The target is a Knr4/Smi1-like domain-containing protein from Acaryochloris.

Target sequence: MDQALVFGNTYRILVKELFGTELTSDYGFLDGEIAIIEQCLRAKLPLALREYYQVLGRFDRLNTAHNHLLTLDEMSFSGSMLRFMDENQSVCTWAIHQADLNKPNPPVYQGNPISHPRWYDEKLQLSEFLTLMIYQQAVWGGLEFIGDHCNSSRLLPNLDSSWVKVFDHAGLRIWRHEGMLISNLRDDDCCICATEHPSSFEYLLQELGFEPQ

Starting minibinder sequence: SKYVKMYLYPVRRVFDDPREMIEQLEDVIKEKKKDPGSKKNREDIKNITMGAYIILEEYGIDEEDTNLLKVLSS

Predicted complex (target, then binder):
């Protein structure tokens, strides 16, 4: 029987749909490269994170678009917490508790980068968090064409049924239609849209009233 | 800037009280000032400060009721 990726195929499909990019082997790390880092850490990466690095860990356009995925050699423990991603302005970092590393899809924590960090439960399992990051990184800088619309109260209720809400967590909402994304933060009058394709962007401008950044 | 809210999104998510948001940002600024030679730390401080003032304005908090100016000047 062939071994199949448990989480990695979801990441690959989503990137293809948003960027049109086939994630070939050049976009990921080899098993041996990941194993070397696991030896240095004396810990195994949870499967959801391991497959992320394996499939798209080298896709820097996405991984550093807004927040910054740590490179394999940057991964480190802050006390009991294995860090894997930094917030764009380094206001916080995301990590996995060492007691959860034996789980394939553990919960994610957010902490502040100070001498004695306080950790807050993100209330997302790792694969959900990484899927959110693909969407967020894409719409907040990763995709080629980016626009804004500063009348969210008019725009959002008038989105037709082709727009599917793909994420709604902790005040961040993201809708998708084909390769197009719209994001909105709760209490924000503005929406951000993004797409990789010029014709899709023209649709966002002409039919939905977005303005280019 | 209309995009500053997305730079502070994780802080807004963790804390409901805007005064706690400001205290968290003050703590991070203080930590980054321990290495003032870092170009990244100086840029981070600039961006975090901008976001802090947006939170102060949004919630009507007088900066004199915070430690922001003290932390920035230390």
């Amino acid at each position: 029987m062939d071994q199949a990726l448990v989480f990695g195929n979801t990441y690959r499909i989503l990137v293809k749909e948003l960027f049109g990019t086939e994630l070939t082997s050049d976009y990921g790390f080899l098993d041996g490269e990941i194993a070397i880092i696991e030896q240095c850490l004396r810990a195994k990466l949870p499967l959801a994170l391991r497959e992320y690095y394996q499939v798209l860990g080298r896709f820097d356009r996405l991984n550093t678009a807004h927040n910054h995925l740590l490179t394999l050699d940057e991964m480190s423990f802050s006390g009991s917490m294995l860090r894997f991603m930094d917030e764009n302005q380094s206001v916080c970092t995301w990590a996995i508790h060492q007691a959860d590393l034996n789980k394939p899809n553990p919960p994610v924590y957010q902490g502040n980068p100070i001498s004695h960090p306080r950790w807050y439960d993100e209330k997302l399992q790792l694969s959900e968090f990484l899927t959110l990051m693909i969407y967020q990184q894409a719409v907040w800088g990763g995709l080629e064409f980016i626009g804004d619309h500063c009348n969210s109260s008019r725009l959002l209720p008038n989105l037709d049924s082709s727009w599917v809400k793909v994420f709604d967590h902790a005040g961040l909402r993201i809708w998708r239609h084909e390769g197009m994304l719209i994001s909105n933060l709760r209490d924000d009058d503005c929406c951000i849209c993004a797409t990789e394709h010029p014709s899709s962007f023209e649709y966002l401008l002409q039919e939905l009233g977005f303005e280019p950044q | 800037s209309k995009y500053v809210k997305m730079y502070l999104y994780p802080v807004r998510r963790v804390f409901d009280d805007p005064r706690e948001m400001i205290e968290q940002l003050e703590d991070v600024i203080k930590e980054k000032k321990k290495d003032p030679g870092s170009k990244k730390n100086r840029e981070d401080i600039k961006n975090i400060t901008m976001g802090a003032y947006i939170i102060l304005e949004e919630y009507g908090i007088d900066e004199e009721d915070t430690n922001l100016l003290k932390v920035l000047s230390s």

All structures and binding outcomes described here are computed predictions, and none has been measured.

The first design carries K34E, and predicted affinity stays about the same. Lys34, in binder helix 2, hydrogen bonds to target Ser115, whereas glutamate finds no lasting partner. The bond appears dispensable, and the starting binder remains the parent sequence.

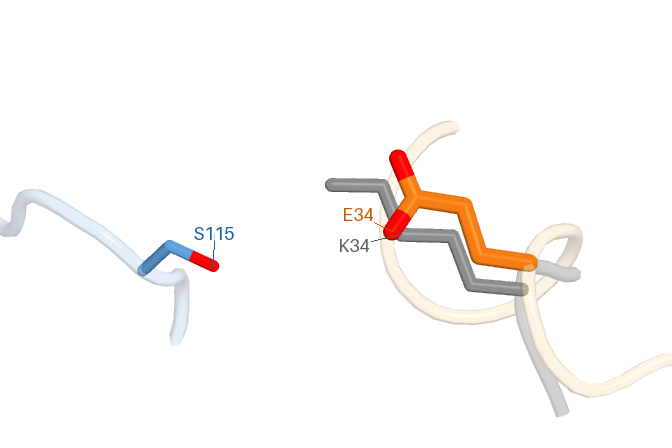
K34E near target Ser115, with the old side chain in gray, the new one in orange and target residues in blue. The close-ups each come from a single predicted structure, whose polar contacts are dashed; only those that persist from model to model count as bonds in the text.

V14Y, in helix 1, also leaves predicted affinity level. Valine rests against target Tyr120, and the larger tyrosine keeps that contact while reaching target Gln110. The added reach brings no evident benefit, so valine stays.

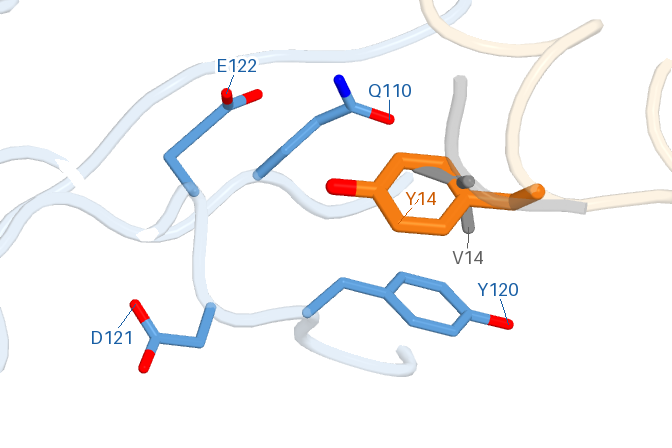
V14Y with target Gln110, Tyr120, Asp121 and Glu122.

With Y3F, predicted affinity is essentially unchanged. Removing the hydroxyl from this helix 1 residue eliminates hydrogen bonds to target Asp148 and Gln213. The ring still lies against target Asp148 and Ile192 and now meets Cys190, which may compensate. The mutation is not kept.

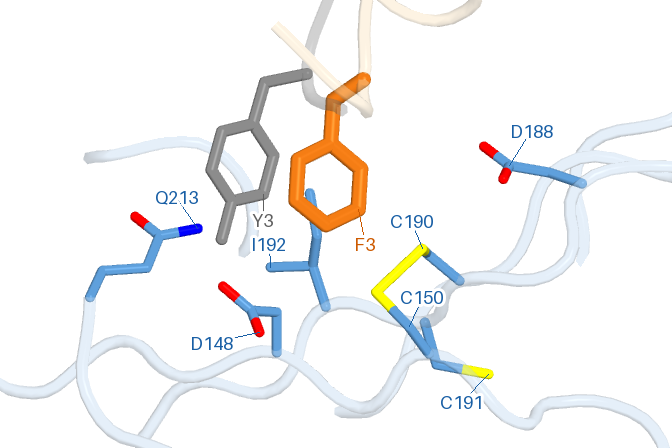
Y3F among target residues including Asp148, Cys190, Ile192 and Gln213.

K5F makes little difference to predicted affinity. Lys5, in binder helix 1, hydrogen bonds to the backbone of target Asp187 and touches Asp188, while phenylalanine makes no persistent contact with this acidic loop. The parent sequence is unchanged.

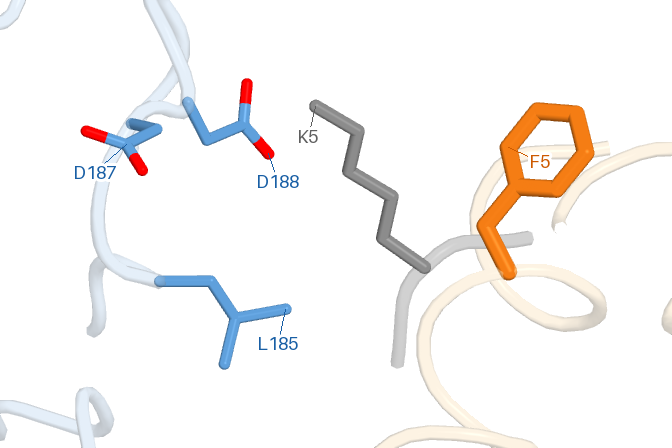
K5F beside target Leu185, Asp187 and Asp188.

Predicted affinity holds steady with E31Q, in helix 2. Glutamate and glutamine both lean on target Ile114, suggesting that this contact depends on their similar shape more than on charge. Glutamate is retained.

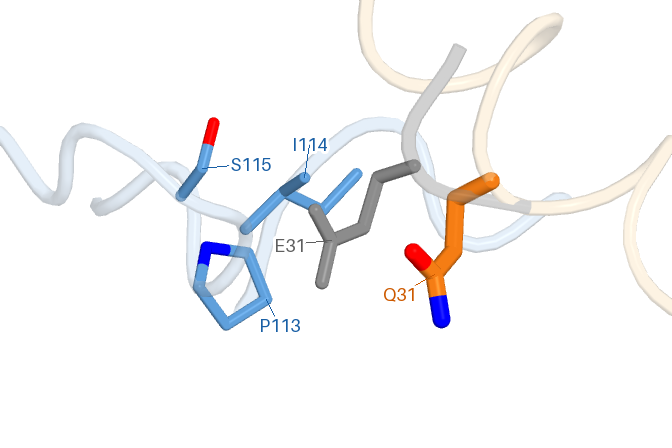
E31Q with target Pro113, Ile114 and Ser115.

With D44V, in helix 3, predicted affinity rises. Aspartate hydrogen bonds to target Ser90, whereas valine only grazes target Gln89. Contacts also shift along helix 1: binder Tyr7, Tyr9 and Arg13 gain target Val91, Ala170 and His169, respectively, while losses include binder Tyr9 against target Trp140. The benefit may come from this resettling or from removing a charge at the interface, since valine itself touches so little. This design becomes the parent sequence.

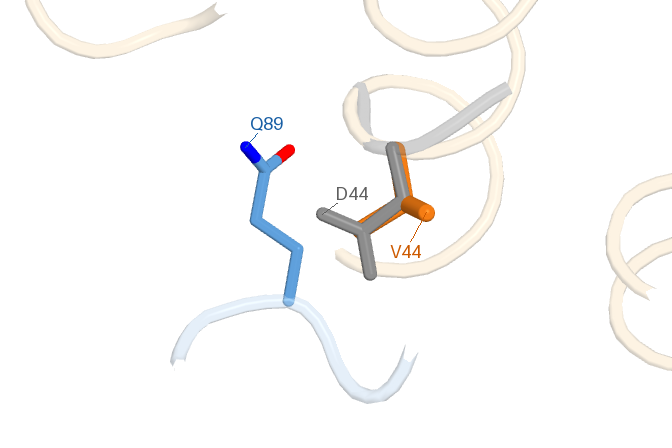
D44V near target Gln89, with the old binder superimposed on the new pose.

I48Y makes predicted affinity fall sharply. Both side chains reach from helix 3 to target Val91, but with tyrosine present, binder Tyr7 leaves Val91 for target Gln89, and binder Asn47 loses its hydrogen bond to that glutamine. The bulky ring probably crowds its neighbors. Isoleucine stays.

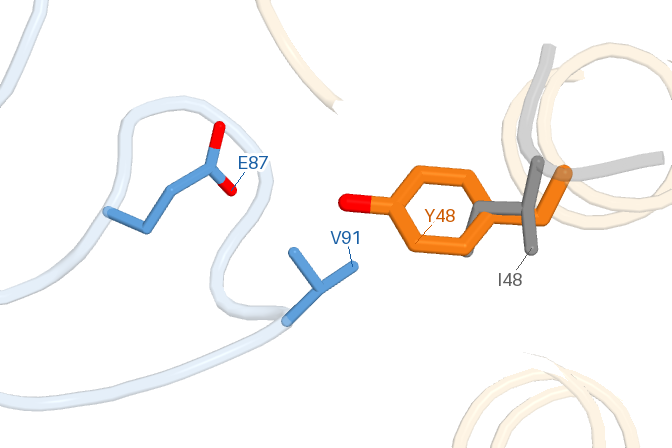
I48Y with target Glu87 and Val91.

Predicted affinity falls with M6A, in helix 1. Methionine spans target His66 and Trp140, while alanine reaches only Trp140, and the salt bridge from binder Lys2 to target Asp148 also disappears. A long, flexible nonpolar side chain seems to fill the space by these two rings better, and methionine is kept.

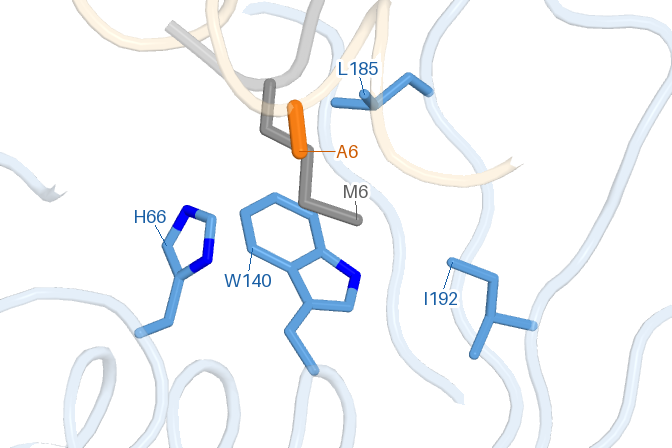
M6A with target His66, Trp140, Leu185 and Ile192.

F15I, in the loop after helix 1, produces a large rise in predicted affinity. Both residues sit against target Tyr120, so that contact alone does not explain the gain. However, binder Glu20 now touches Tyr120 and hydrogen bonds to it, suggesting that the smaller isoleucine lets helix 2 settle against this ring. The mutation joins D44V in the parent sequence.

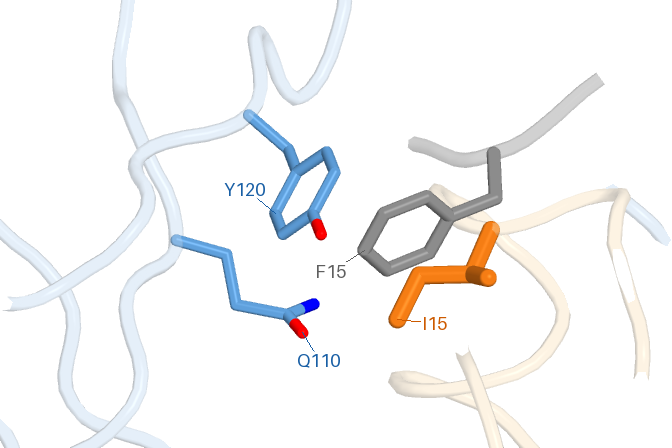
F15I beside target Gln110 and Tyr120.

In the L8F design, predicted affinity falls. Leucine at this helix 1 position has no stable target contact, and phenylalanine gains one with Val91. Some other contacts form too, but binder Lys5 loses its salt bridge to target Asp188, and binder Met6 and Tyr9 part from target His66 and Ala170, respectively. The ring may nudge the helix out of place, and the mutation is dropped.

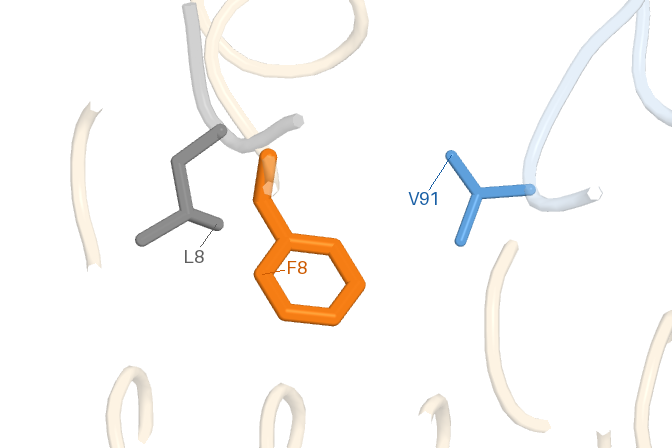
L8F with target Val91.

Y7L raises predicted affinity. Tyrosine at this helix 1 position touches target Gln89 and Val91, while leucine touches only Val91. A compact aliphatic side chain plausibly fits that nonpolar residue better than a large ring with a polar tip. Y7L is carried forward with F15I/D44V.

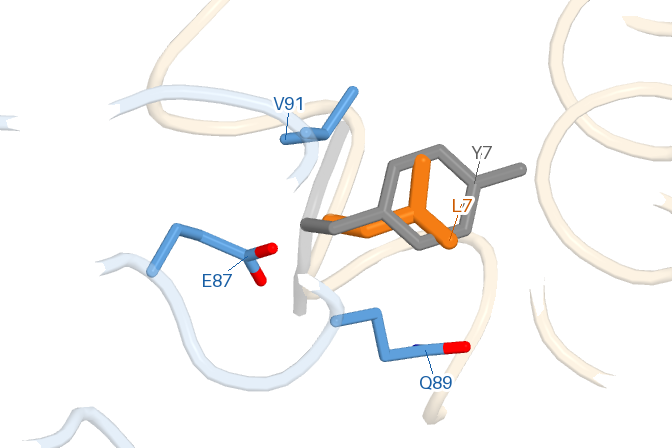
Y7L with target Glu87, Gln89 and Val91.

When L7V shortens the same side chain, predicted affinity falls. Valine keeps target Val91 and adds Gln89, and binder Glu23 gains a salt bridge to target Arg118, so the contacts offer no clear explanation. Valine's shorter reach or weaker preference for helices may be responsible. Leucine remains.

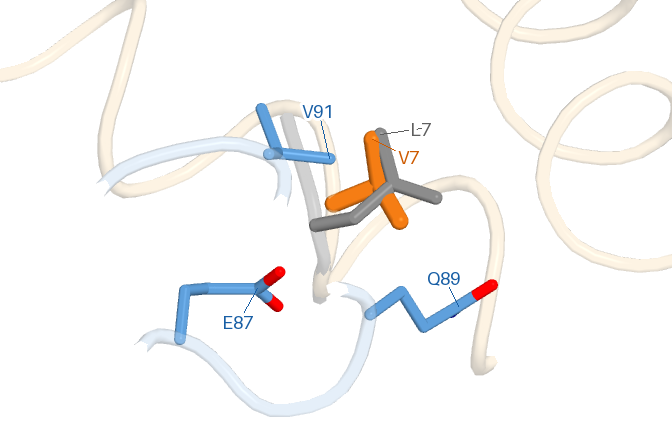
L7V with target Glu87, Gln89 and Val91.

Y3M has no appreciable effect on predicted affinity. In the current parent sequence, Tyr3 merely brushes target Gln89. Methionine lies against that residue and hydrogen bonds to it through its own backbone, yet this end of helix 1 appears to contribute little. The mutation is not adopted.

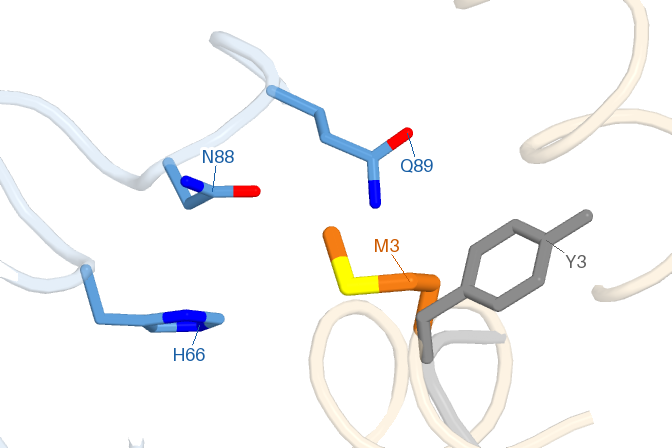
Y3M near target His66, Asn88 and Gln89.

Predicted affinity falls steeply with R13E, in helix 1. Arginine forms a salt bridge with target Glu122 and lies along His169 and Ala170. Glutamate keeps only Ala170 of these and pairs with target Arg186, while binder Tyr9 loses its hydrogen bond to the target His169 backbone. The new pairing apparently cannot offset the lost packing and a negative charge near Glu122. Arginine stays.

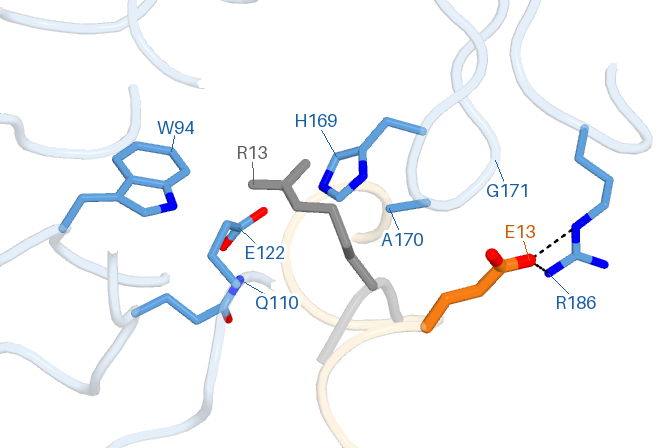
R13E among target residues including Glu122, His169, Ala170 and Arg186.

Y9H leaves predicted affinity about where it was. Histidine at this helix 1 position preserves contact with target Leu172 and Leu185 but gives up Ala170 and the hydrogen bond to the His169 backbone. A ring against the leucines may therefore matter more than that bond. The parent sequence keeps tyrosine.

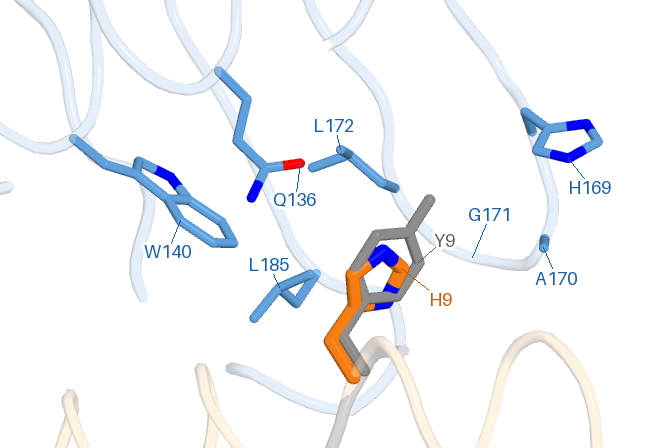
Y9H among target residues including His169, Ala170, Leu172 and Leu185.

R13H lowers predicted affinity. Histidine still touches target Glu122, His169 and Ala170 and hydrogen bonds to the first two, but the salt bridge is gone. Binder Tyr9 again loses its hydrogen bond, although Y9H suggests that this costs little. Together with R13E, the result points to a preference for positive charge beside Glu122, and arginine is retained.

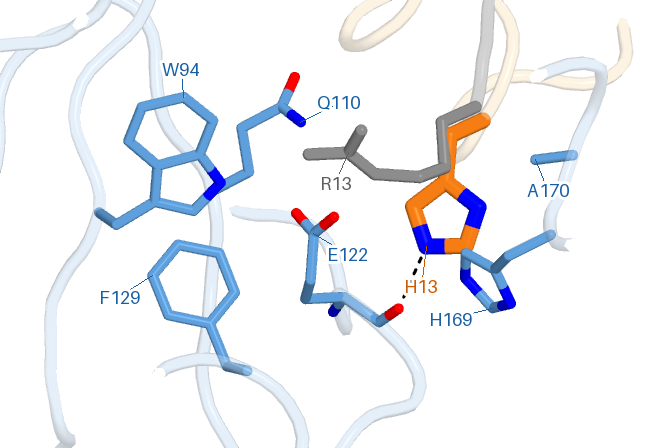
R13H among target residues including Trp94, Glu122, His169 and Ala170.

With V11N, in helix 1, predicted affinity is comparable to that of the parent sequence. Nonpolar contact with target Val91 gives way to a hydrogen bond with target Gln110, apparently an even exchange. The mutation is not carried forward.

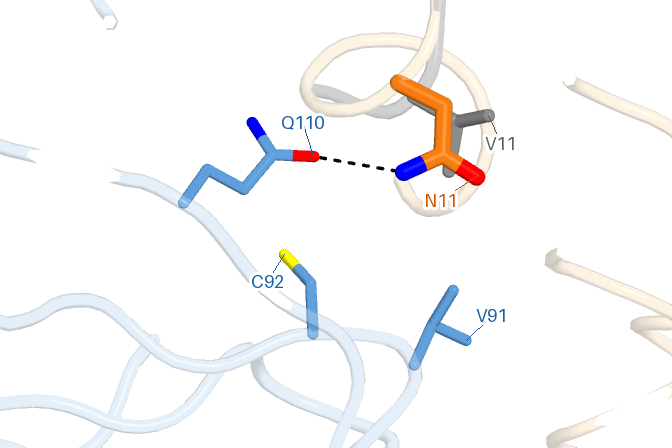
V11N with target Val91, Cys92 and Gln110.

The best design overall is Y7L/F15I/D44V, with a confidently modelled interface and predicted affinity far above that of the starting binder.

Final sequence: SKYVKMLLYPVRRVIDDPREMIEQLEDVIKEKKKDPGSKKNREVIKNITMGAYIILEEYGIDEEDTNLLKVLSS

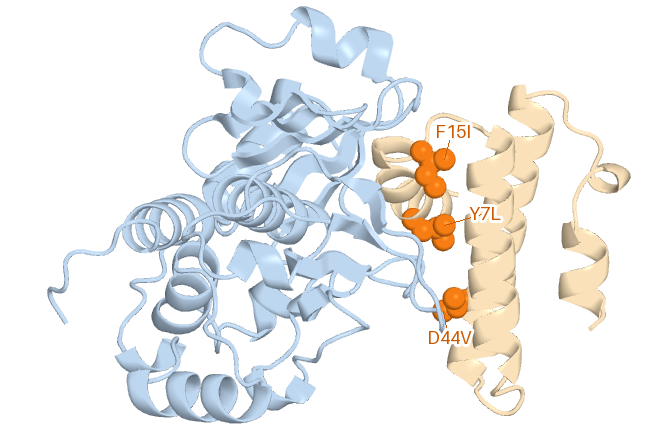
The final complex, with the target in pale blue, the binder in pale orange and the Y7L/F15I/D44V side chains as orange spheres.

Against this target, the predictions favor an interface carried by binder helix 1 and the loop after it. Position 13 is best served by arginine, pairing with target Glu122, and position 6 by a long nonpolar side chain against target His66 and Trp140. Leucine is preferred to tyrosine or valine at position 7, where it shares target Val91 with binder Ile48. Isoleucine is strongly preferred to phenylalanine at position 15, meeting target Tyr120 alongside binder Glu20. Either tyrosine or histidine at position 9 covers target Leu172 and Leu185, and in helix 3, valine is favored over aspartate at position 44.

The predictions disfavor removing or, especially, reversing the charge at binder position 13, shortening Met6 to alanine, and placing aromatic bulk at positions 8 or 48, near target Val91. Binder positions 3, 5, 11, 14, 31 and 34 tolerate the mutations tried without benefiting from them, and an added contact or hydrogen bond does not by itself raise predicted affinity.